# Shaping a nanobody against an LprI-domain protein

The surface this nanobody covers is built mostly from helices, with nonpolar side chains lying among charged ones. It belongs to a lysozyme inhibitor LprI N-terminal domain-containing protein from Methylobacteriaceae. All structures and outcomes here are computed predictions, untested by experiment.

Target: MRYRRSLAALLLALPSAAPAAEGTCARDLLVAQSSQRVAIDRLEALGDNEADRCRGWRQHVDTMRRAATVYGRCLTGQERAERLAQVQGSEREFGELLRTRCRGK

Starting nanobody: QVQLVESGGGLVQAGGSLRLSCAASGSISIIKIMGWYRQAPGKERELVAAIKPFDGTTYYADSVKGRFTISRDNAKNTVYLQMNSLKPEDTAVYYCAAKLFTDNKLYWGQGTQVTVSS

Co-folded model of the target and the binder:
């Protein structure tokens, strides 16, 4: 007669749900990285037509800006600094080209 | 426009090593692809190695695979060619070259002599 134990109730301690932003960031990071690759391919495909170049450079700046928003929100530490430097640097350089070579185009 | 300045050429014995450097004026972010050509006396200029600064993708001529390594330092706007196991056939003027996103033109450095003695 050794084993009469009633365990009353186990309280299930549910862990806090992971923030929805983390799940969103996984997808958003993949999209940002893929969009960045596509943007480079688009630049490589531009020909000599100046209006087409200006449209392509504008698209590139927009893509780099959107990528910067994702990297700034979703990354941390050294990786965040490196990714931001890359896309913000590219945004800045092509933005200058738009201002100097694409006025009114 | 971009200016390219090579350095690191010289005289070396067969089996030796040299490291070439190419510094680009301005920002490397407008460079689509950057690399090295070489021209031996009486021969046409040929591509040796190239790198895309954006993602580090590389290309090598078959004659240098396994012996030469191209690399980049984007912070210094510089590309390097490490040349190991050098052969007399590698003797040439080595030219740095870059193609830009902005005008799709190929820009050239002044060249650096590499001489590999037997």
């Amino acid at each position: 007669m050794r084993y009469r134990r009633s365990l009353a109730a186990l309280l299930l301690a549910l862990p806090s749900a992971a923030p929805a932003a983390e799940g969103t960031c996984a997808r958003d990071l993949l999209v940002a990285q893929s969009s960045q690759r596509v943007a480079i391919d688009r630049l490589e495909a531009l020909g000599d037509n100046e209006a087409d170049r200006c449209r392509g450079w504008r698209q590139h700046v927009d893509t780099m800006r959107r990528a910067a928003t994702v990297y700034g929100r979703c990354l941390t530490g050294q990786e965040r600094a490196e990714r931001l430097a890359q896309v913000q640097g590219s945004e800045r350089e092509f933005g200058e080209l738009l201002r100097t070579r694409c006025r009114g185009k | 426009q971009v200016q390219l300045v090579e350095s690191g050429g010289g005289l070396v014995q067969a089996g030796g090593s040299l490291r070439l450097s190419c510094a680009a004026s301005g920002s490397i972010s407008i460079i689509k692809i950057m690399g090295w050509y070489r021209q031996a006396p009486g021969k046409e200029r040929e591509l040796v190695a190239a790198i895309k600064p954006f993602d580090g993708t590389t290309y090598y001529a078959d004659s240098v695979k396994g012996r030469f390594t191209i690399s980049r330092d984007n912070a210094k706007n510089t590309v390097y060619l490490q040349m190991n196991s050098l052969k007399p056939e590698d003797t040439a003027v080595y030219y740095c070259a870059a193609k830009l996103f902005t005008d799709n033109k190929l820009y050239w450095g002044q060249g650096t002599q590499v001489t590999v003695s037997s």

Numbering is sequential along each chain, without an antibody scheme. Initially, the binder's CDR1 loop hydrogen-bonds to target Glu93. In CDR2, Lys52 and Asp55 form salt bridges with target Glu44 and Arg37. In CDR3, Phe101 rests against target Leu43, Glu44 and Phe94. Every mutation is in the binder, and each mutant is built from the current lead, at first this starting design.

## F54Q/T102L/D103Y

What happens to predicted binding in the F54Q/T102L/D103Y mutant?

Result: It likely goes down. Binder Phe54 normally lies against target Gln36 and Ile40, and Thr102 against Trp57 and Leu97, while Asp103 is peripheral. The mutant has no reliable pose, so we cannot single out a cause. The starting design stays.

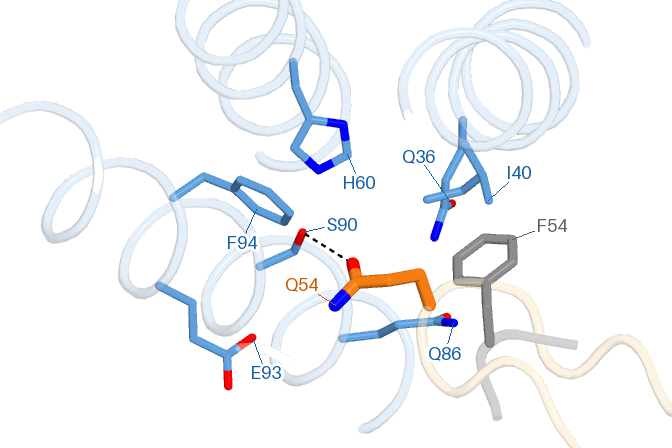
F54Q near target Gln36, Ile40 and Gln86, with the old side chain gray, the new one orange and target residues blue. Throughout, dashed lines are the polar contacts of just the one model drawn; a bond that most other predictions lack is treated as absent in the text.

## K105G

Is K105G predicted to bind more weakly than the current lead, or more strongly?

Result: Much more strongly, by prediction. Neither lysine nor glycine at this CDR3 position keeps contact with the target. Yet in CDR1, the backbones of Ile28 and Ser29 gain hydrogen bonds to target Glu93, and Ser29 gains another to the backbone of target Ser90. Perhaps glycine's flexibility lets the binder settle differently. K105G is carried forward.

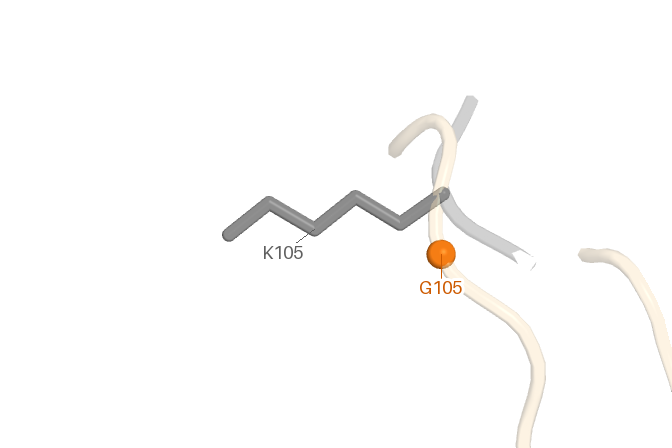
K105G, with no target residue close enough to draw.

## G26T/S27T

Would we regret ordering G26T/S27T?

Result: Probably, since predicted binding falls sharply. Both CDR1 positions only graze target Glu93 in the current lead. Thr27 now presses against it, as does Ile30, but Ile28 and Ser29 lose their hydrogen bonds to it. Two branched side chains may bend the loop away from that carboxylate. We keep the current lead.

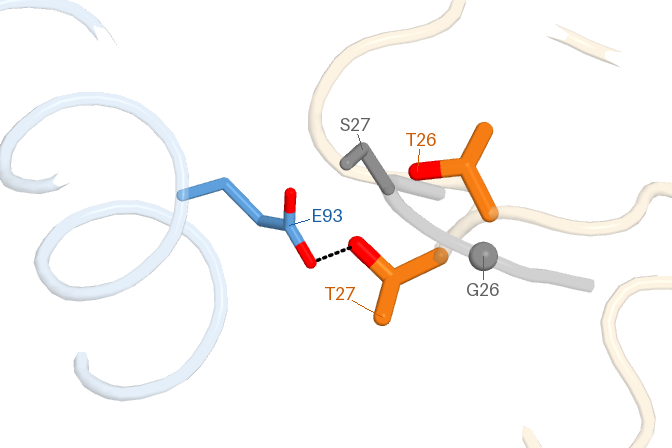
G26T and S27T beside target Glu93.

## K32P/F54Y/T102V

Does K32P/F54Y/T102V improve modelled binding?

Result: No, it is expected to bind far worse. All three loops change at contact positions: binder Lys32 meets target Glu44, Phe54 meets Gln36, Arg37 and Ile40, and Thr102 meets Arg53, Trp57 and Leu97. Proline could distort CDR1, but without a dependable pose that remains a guess. The mutant is dropped.

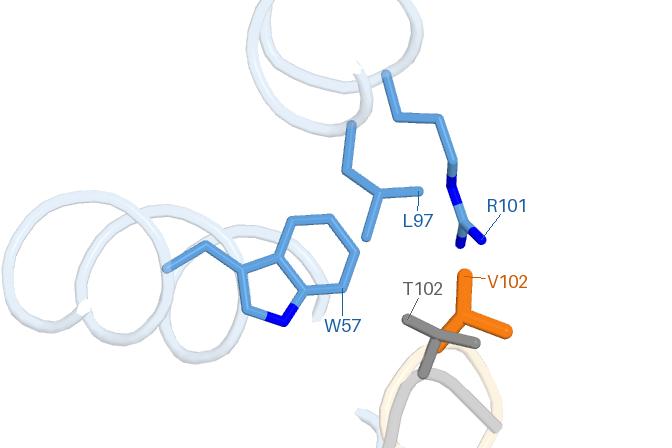
T102V near target Trp57, Leu97 and Arg101.

## N104D

How is computed binding affected by N104D?

Result: Very negatively, in the prediction. Binder Asn104 in CDR3 hydrogen-bonds to target Asp48. Aspartate gains a salt bridge with target Arg53 but puts a negative charge beside Asp48, and CDR1 loses its backbone bonds to Glu93. In this pose, repulsion may shift the binder. Asn104 stays.

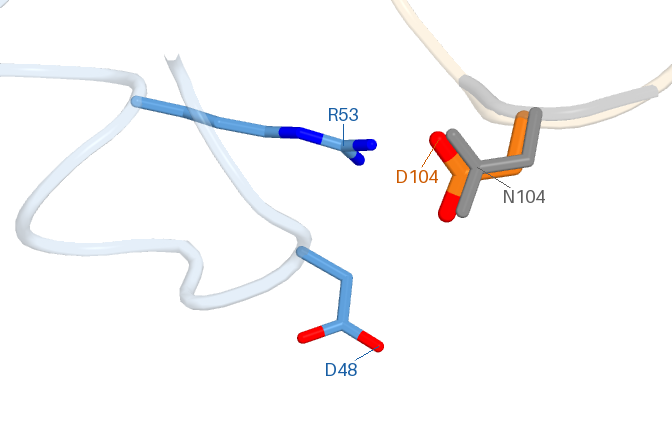
N104D with target Asp48 and Arg53.

## S29Y/I30G/F54N

What happens to predicted binding with S29Y/I30G/F54N?

Result: It likely drops a long way. Binder Tyr29 spreads along the target helix from Ala85 to Glu93. However, Gly30, despite a backbone bond to Glu93, has no side chain to cover target Phe94, and Asn54 retains only Ile40. Binder Phe101 also leaves Ile40. Lost nonpolar packing plausibly outweighs the gains, and the current lead stands.

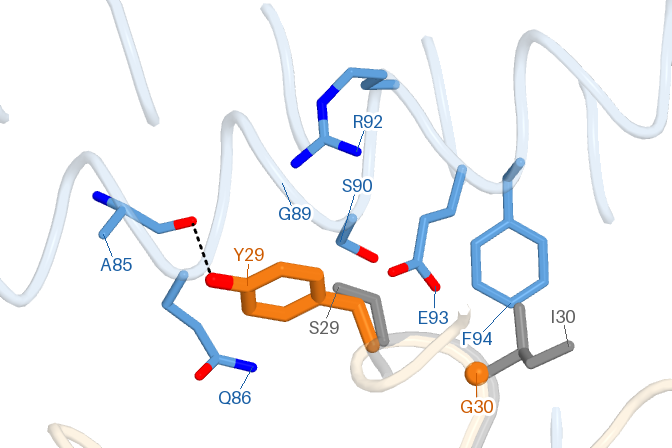
S29Y and I30G near target Ala85, Gln86, Ser90, Glu93 and Phe94.

## S29Q/I30Y/F54Y

Is S29Q/I30Y/F54Y expected to bind more weakly or more strongly?

Result: Far more weakly, most likely. Binder Ser29 normally bonds to target Ser90 and Glu93, Ile30 sits against Phe94, and Phe54 covers Ile40. All three replacements are larger and might crowd the interface, but no trustworthy pose emerges to tell us. None is kept.

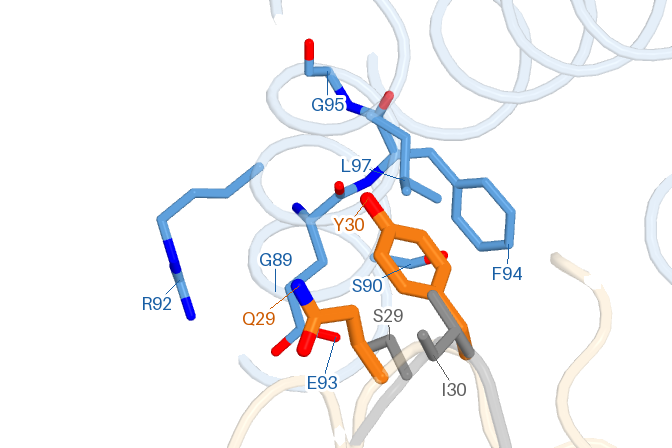
S29Q and I30Y, laid onto the earlier design's pose, near target Ser90, Glu93, Phe94 and Leu97.

## S27A

Would S27A be an order to regret?

Result: Not really; predicted binding is about unchanged. Binder Ser27 now only brushes target Glu93, and alanine rests against it. The hydroxyl therefore seems dispensable. With nothing gained, we keep the current lead.

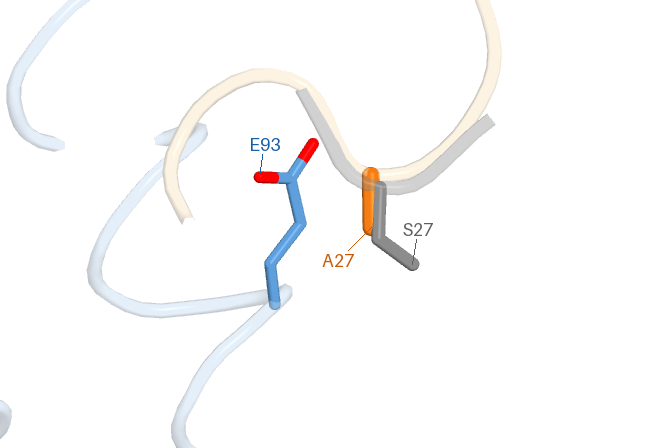
S27A beside target Glu93.

## F54W/F101Y

Is F54W/F101Y predicted to make a better binder?

Result: No, modelled binding is worse. Binder Trp54 reaches the same target residues as phenylalanine: Gln36, Arg37 and Ile40. Tyr101 keeps target Leu43, Glu44 and Phe94 but loses Ile40. Its hydroxyl may suit this largely nonpolar spot poorly, though tryptophan's bulk could also be responsible. Both phenylalanines stay.

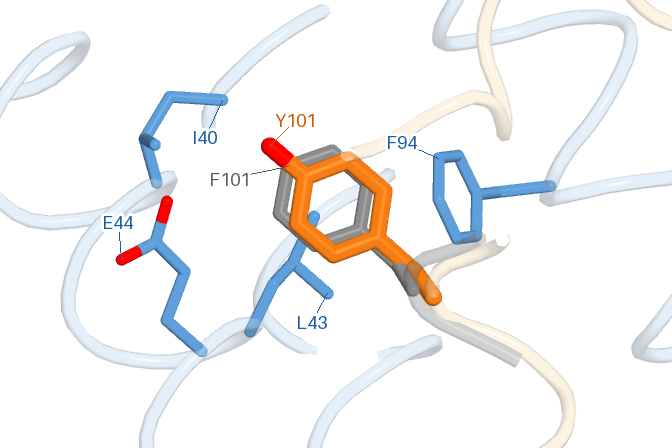
F101Y among target Ile40, Leu43, Glu44 and Phe94.

## F54Y/D55F/D103G

How does F54Y/D55F/D103G affect modelled binding?

Result: Negatively, according to the prediction. Binder Tyr54 hydrogen-bonds to target Gln36 and reaches Gln86. Phe55 lies against Gln36, Arg37 and Ile40, whereas Asp55 has no stable contact in the current lead. Position 103 still only skims target Arg53. These contacts do not explain the decline, and the mutant is set aside.

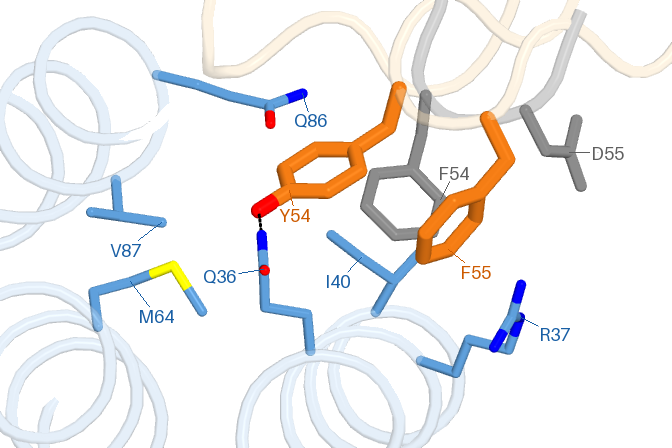
F54Y and D55F near target Gln36, Arg37, Ile40 and Gln86.

## S29H/D55K

What happens to computed binding with S29H/D55K?

Result: It likely goes up. Binder His29 gives up serine's side-chain hydrogen bonds but extends its packing to target Gln86 and Gly89, keeping the backbone bond to Glu93. Ile30 adds another such bond. Lys55 lies against target Ile40 and forms salt bridges with Asp41 and Glu44, while Phe54 trades Arg37 for Gln86.

Lysine's hydrocarbon stem and positive tip suit a nonpolar residue bordered by acids, although either mutation could drive the gain. Both enter the current lead.

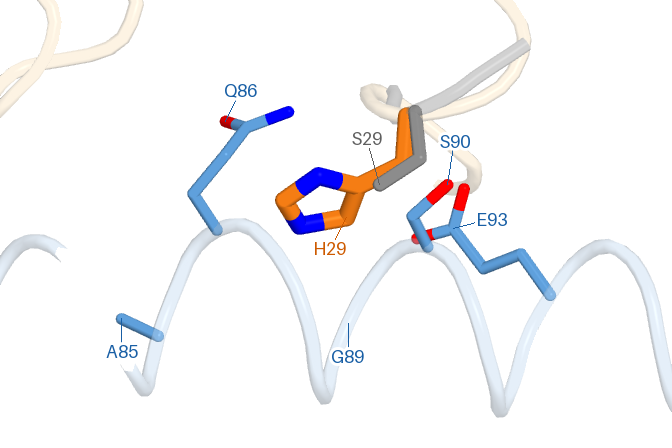
S29H alongside target Gln86, Gly89, Ser90 and Glu93.

## F54L

Is F54L predicted to bind more weakly than the current lead, or more strongly?

Result: Much more weakly, in all likelihood. Binder Phe54 spans target Ile40 and Gln86, whereas leucine reaches only Ile40. Binder His29 also loses Gln86, though Ile30 gains contact with Glu93. In this sequence, the ring seems to help hold both loops against Gln86. Phe54 is retained.

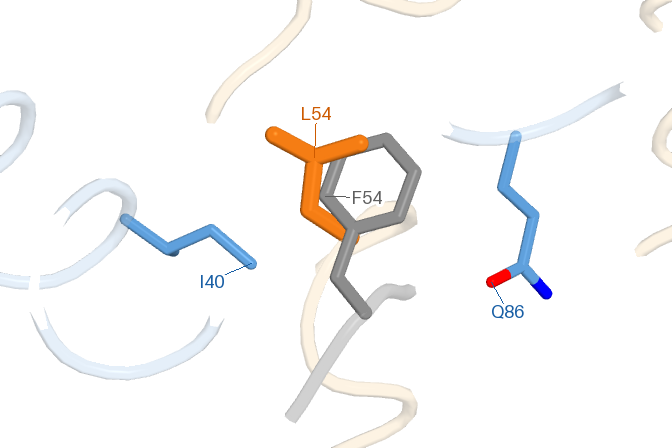
F54L with target Ile40 and Gln86.

## N104D on the S29H/D55K/K105G background

Would we regret ordering N104D on this background?

Result: Not really; binding is expected to stay about level. Binder Asn104 now only grazes target Asp48 and Arg53, and aspartate forms a salt bridge with target Arg101. With no hydrogen bond to lose and no close like charge, the same mutation apparently costs little. The current lead remains.

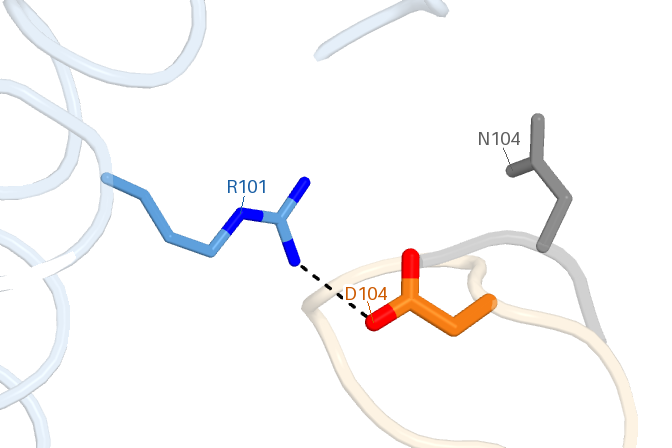
N104D near target Arg101, with the old binder laid onto the new pose.

## H29N/D103R

Is H29N/D103R expected to improve binding?

Result: No, predicted binding is far worse. Binder Asn29 loses histidine's packing on target Gln86 and Gly89. It and Ser27 hydrogen-bond to Glu93, but the backbone bonds from positions 28 to 30 disappear. Meanwhile, binder Arg103 brings positive charge near target Arg101. Either change could unseat the binder, and neither is kept.

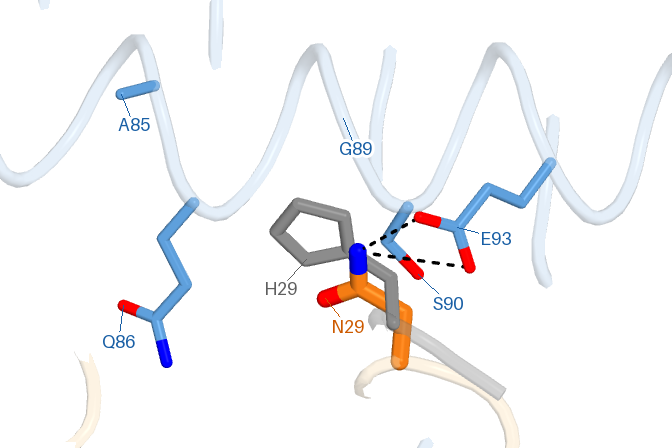
H29N near target Gln86, Gly89, Ser90 and Glu93.

## S27H/H29R

How is predicted binding affected by S27H/H29R?

Result: Negatively, as computed. Binder His27 gains a hydrogen bond to target Glu96, and Arg29 gains a salt bridge with Glu93 and a bond to the backbone of Ala85. But Arg29 also approaches target Arg92, and binder Ile30 loses its backbone bond to Glu93. Those costs may outweigh the new bonds. The current lead holds.

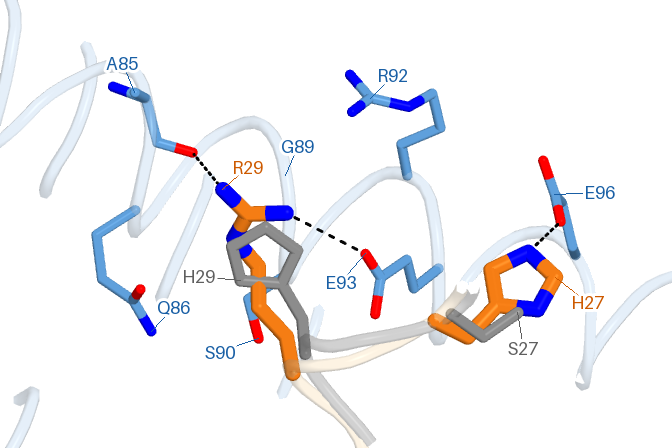
S27H and H29R near target Ala85, Arg92, Glu93 and Glu96.

## I28V/F54L/T102S

What happens to modelled binding with I28V/F54L/T102S?

Result: It likely goes up. Binder Val28 preserves the backbone bond to target Glu93, and Leu54 again touches only Ile40. Ser102 keeps target Leu97 and a backbone bond to Arg101 but releases Trp57 and Arg53. Binder Ile30 gains packing on Glu93 and Leu97, while Lys55 exchanges its Glu44 salt bridge for packing.

Since F54L alone is strongly unfavorable, one or both companion mutations apparently compensate, perhaps by letting Ile30 settle closer. All three are carried forward.

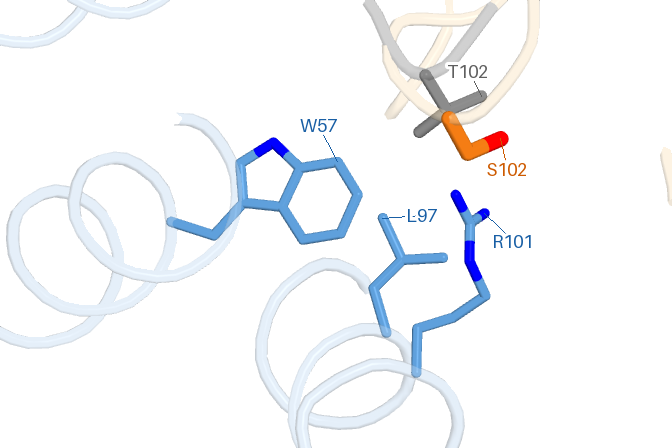
T102S near target Trp57, Leu97 and Arg101.

## G26E

Is G26E expected to bind more weakly or more strongly?

Result: More weakly, most likely. Binder Gly26 skims target Glu93, while glutamate makes no lasting contact. Ser27 moves against Glu93, but Val28, His29 and Ile30 all lose their backbone bonds to it. Recall the similar loss with G26T/S27T: glycine may permit the loop shape these bonds need. Gly26 stays.

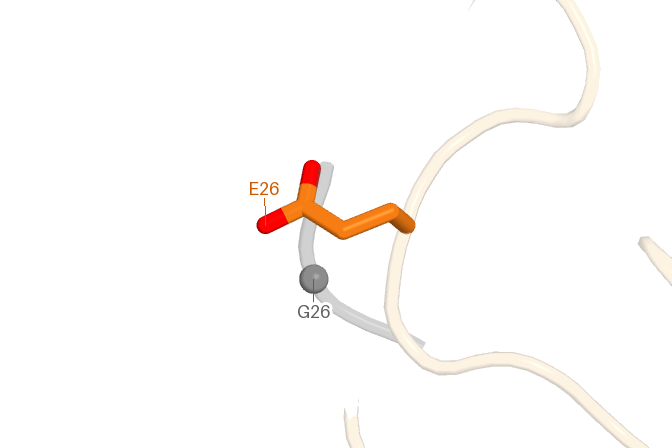
G26E, with the old binder laid onto the new pose and no target residue close enough to draw.

## The final design

The best design overall carries I28V/S29H/F54L/D55K/T102S/K105G. It has a confidently modelled interface and is predicted to bind far better than the start.

Final nanobody: QVQLVESGGGLVQAGGSLRLSCAASGSVHIIKIMGWYRQAPGKERELVAAIKPLKGTTYYADSVKGRFTISRDNAKNTVYLQMNSLKPEDTAVYYCAAKLFSDNGLYWGQGTQVTVSS

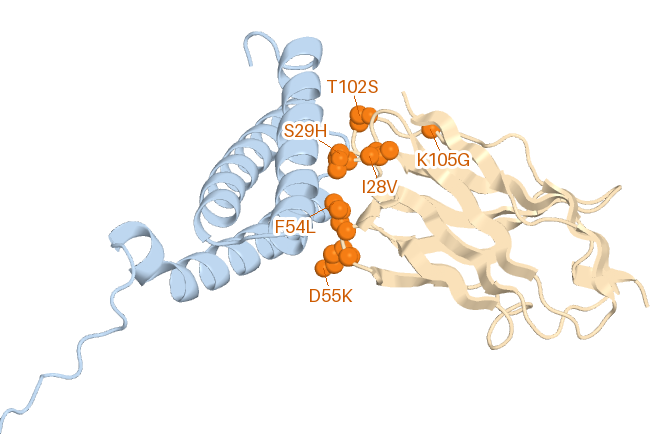
The final complex, with the target pale blue, the binder pale orange and side chains that differ from the start as orange spheres.

## What does this target want?

The predictions favor a CDR1 whose backbone at positions 28 to 30 hydrogen-bonds to target Glu93. Around that anchor, they favor glycine at 26, histidine at 29 lying along the helix, and nonpolar Ile30 against target Phe94 and Leu97.

In CDR2, they favor lysines at 52 and 55 facing target Glu44 and Asp41, and a nonpolar residue at 54 over Ile40, with leucine succeeding only alongside I28V/T102S. In CDR3, they favor Phe101 against target Leu43 and Phe94, a small residue at 102 beside Leu97, and glycine at 105, which seems to act indirectly.

They disfavor changes that pull CDR1 off Glu93, strip nonpolar packing, or set like charges beside target Asp48, Arg92 or Arg101. Extra contacts alone do not ensure a predicted gain, and a mutation's effect can change with the sequence around it.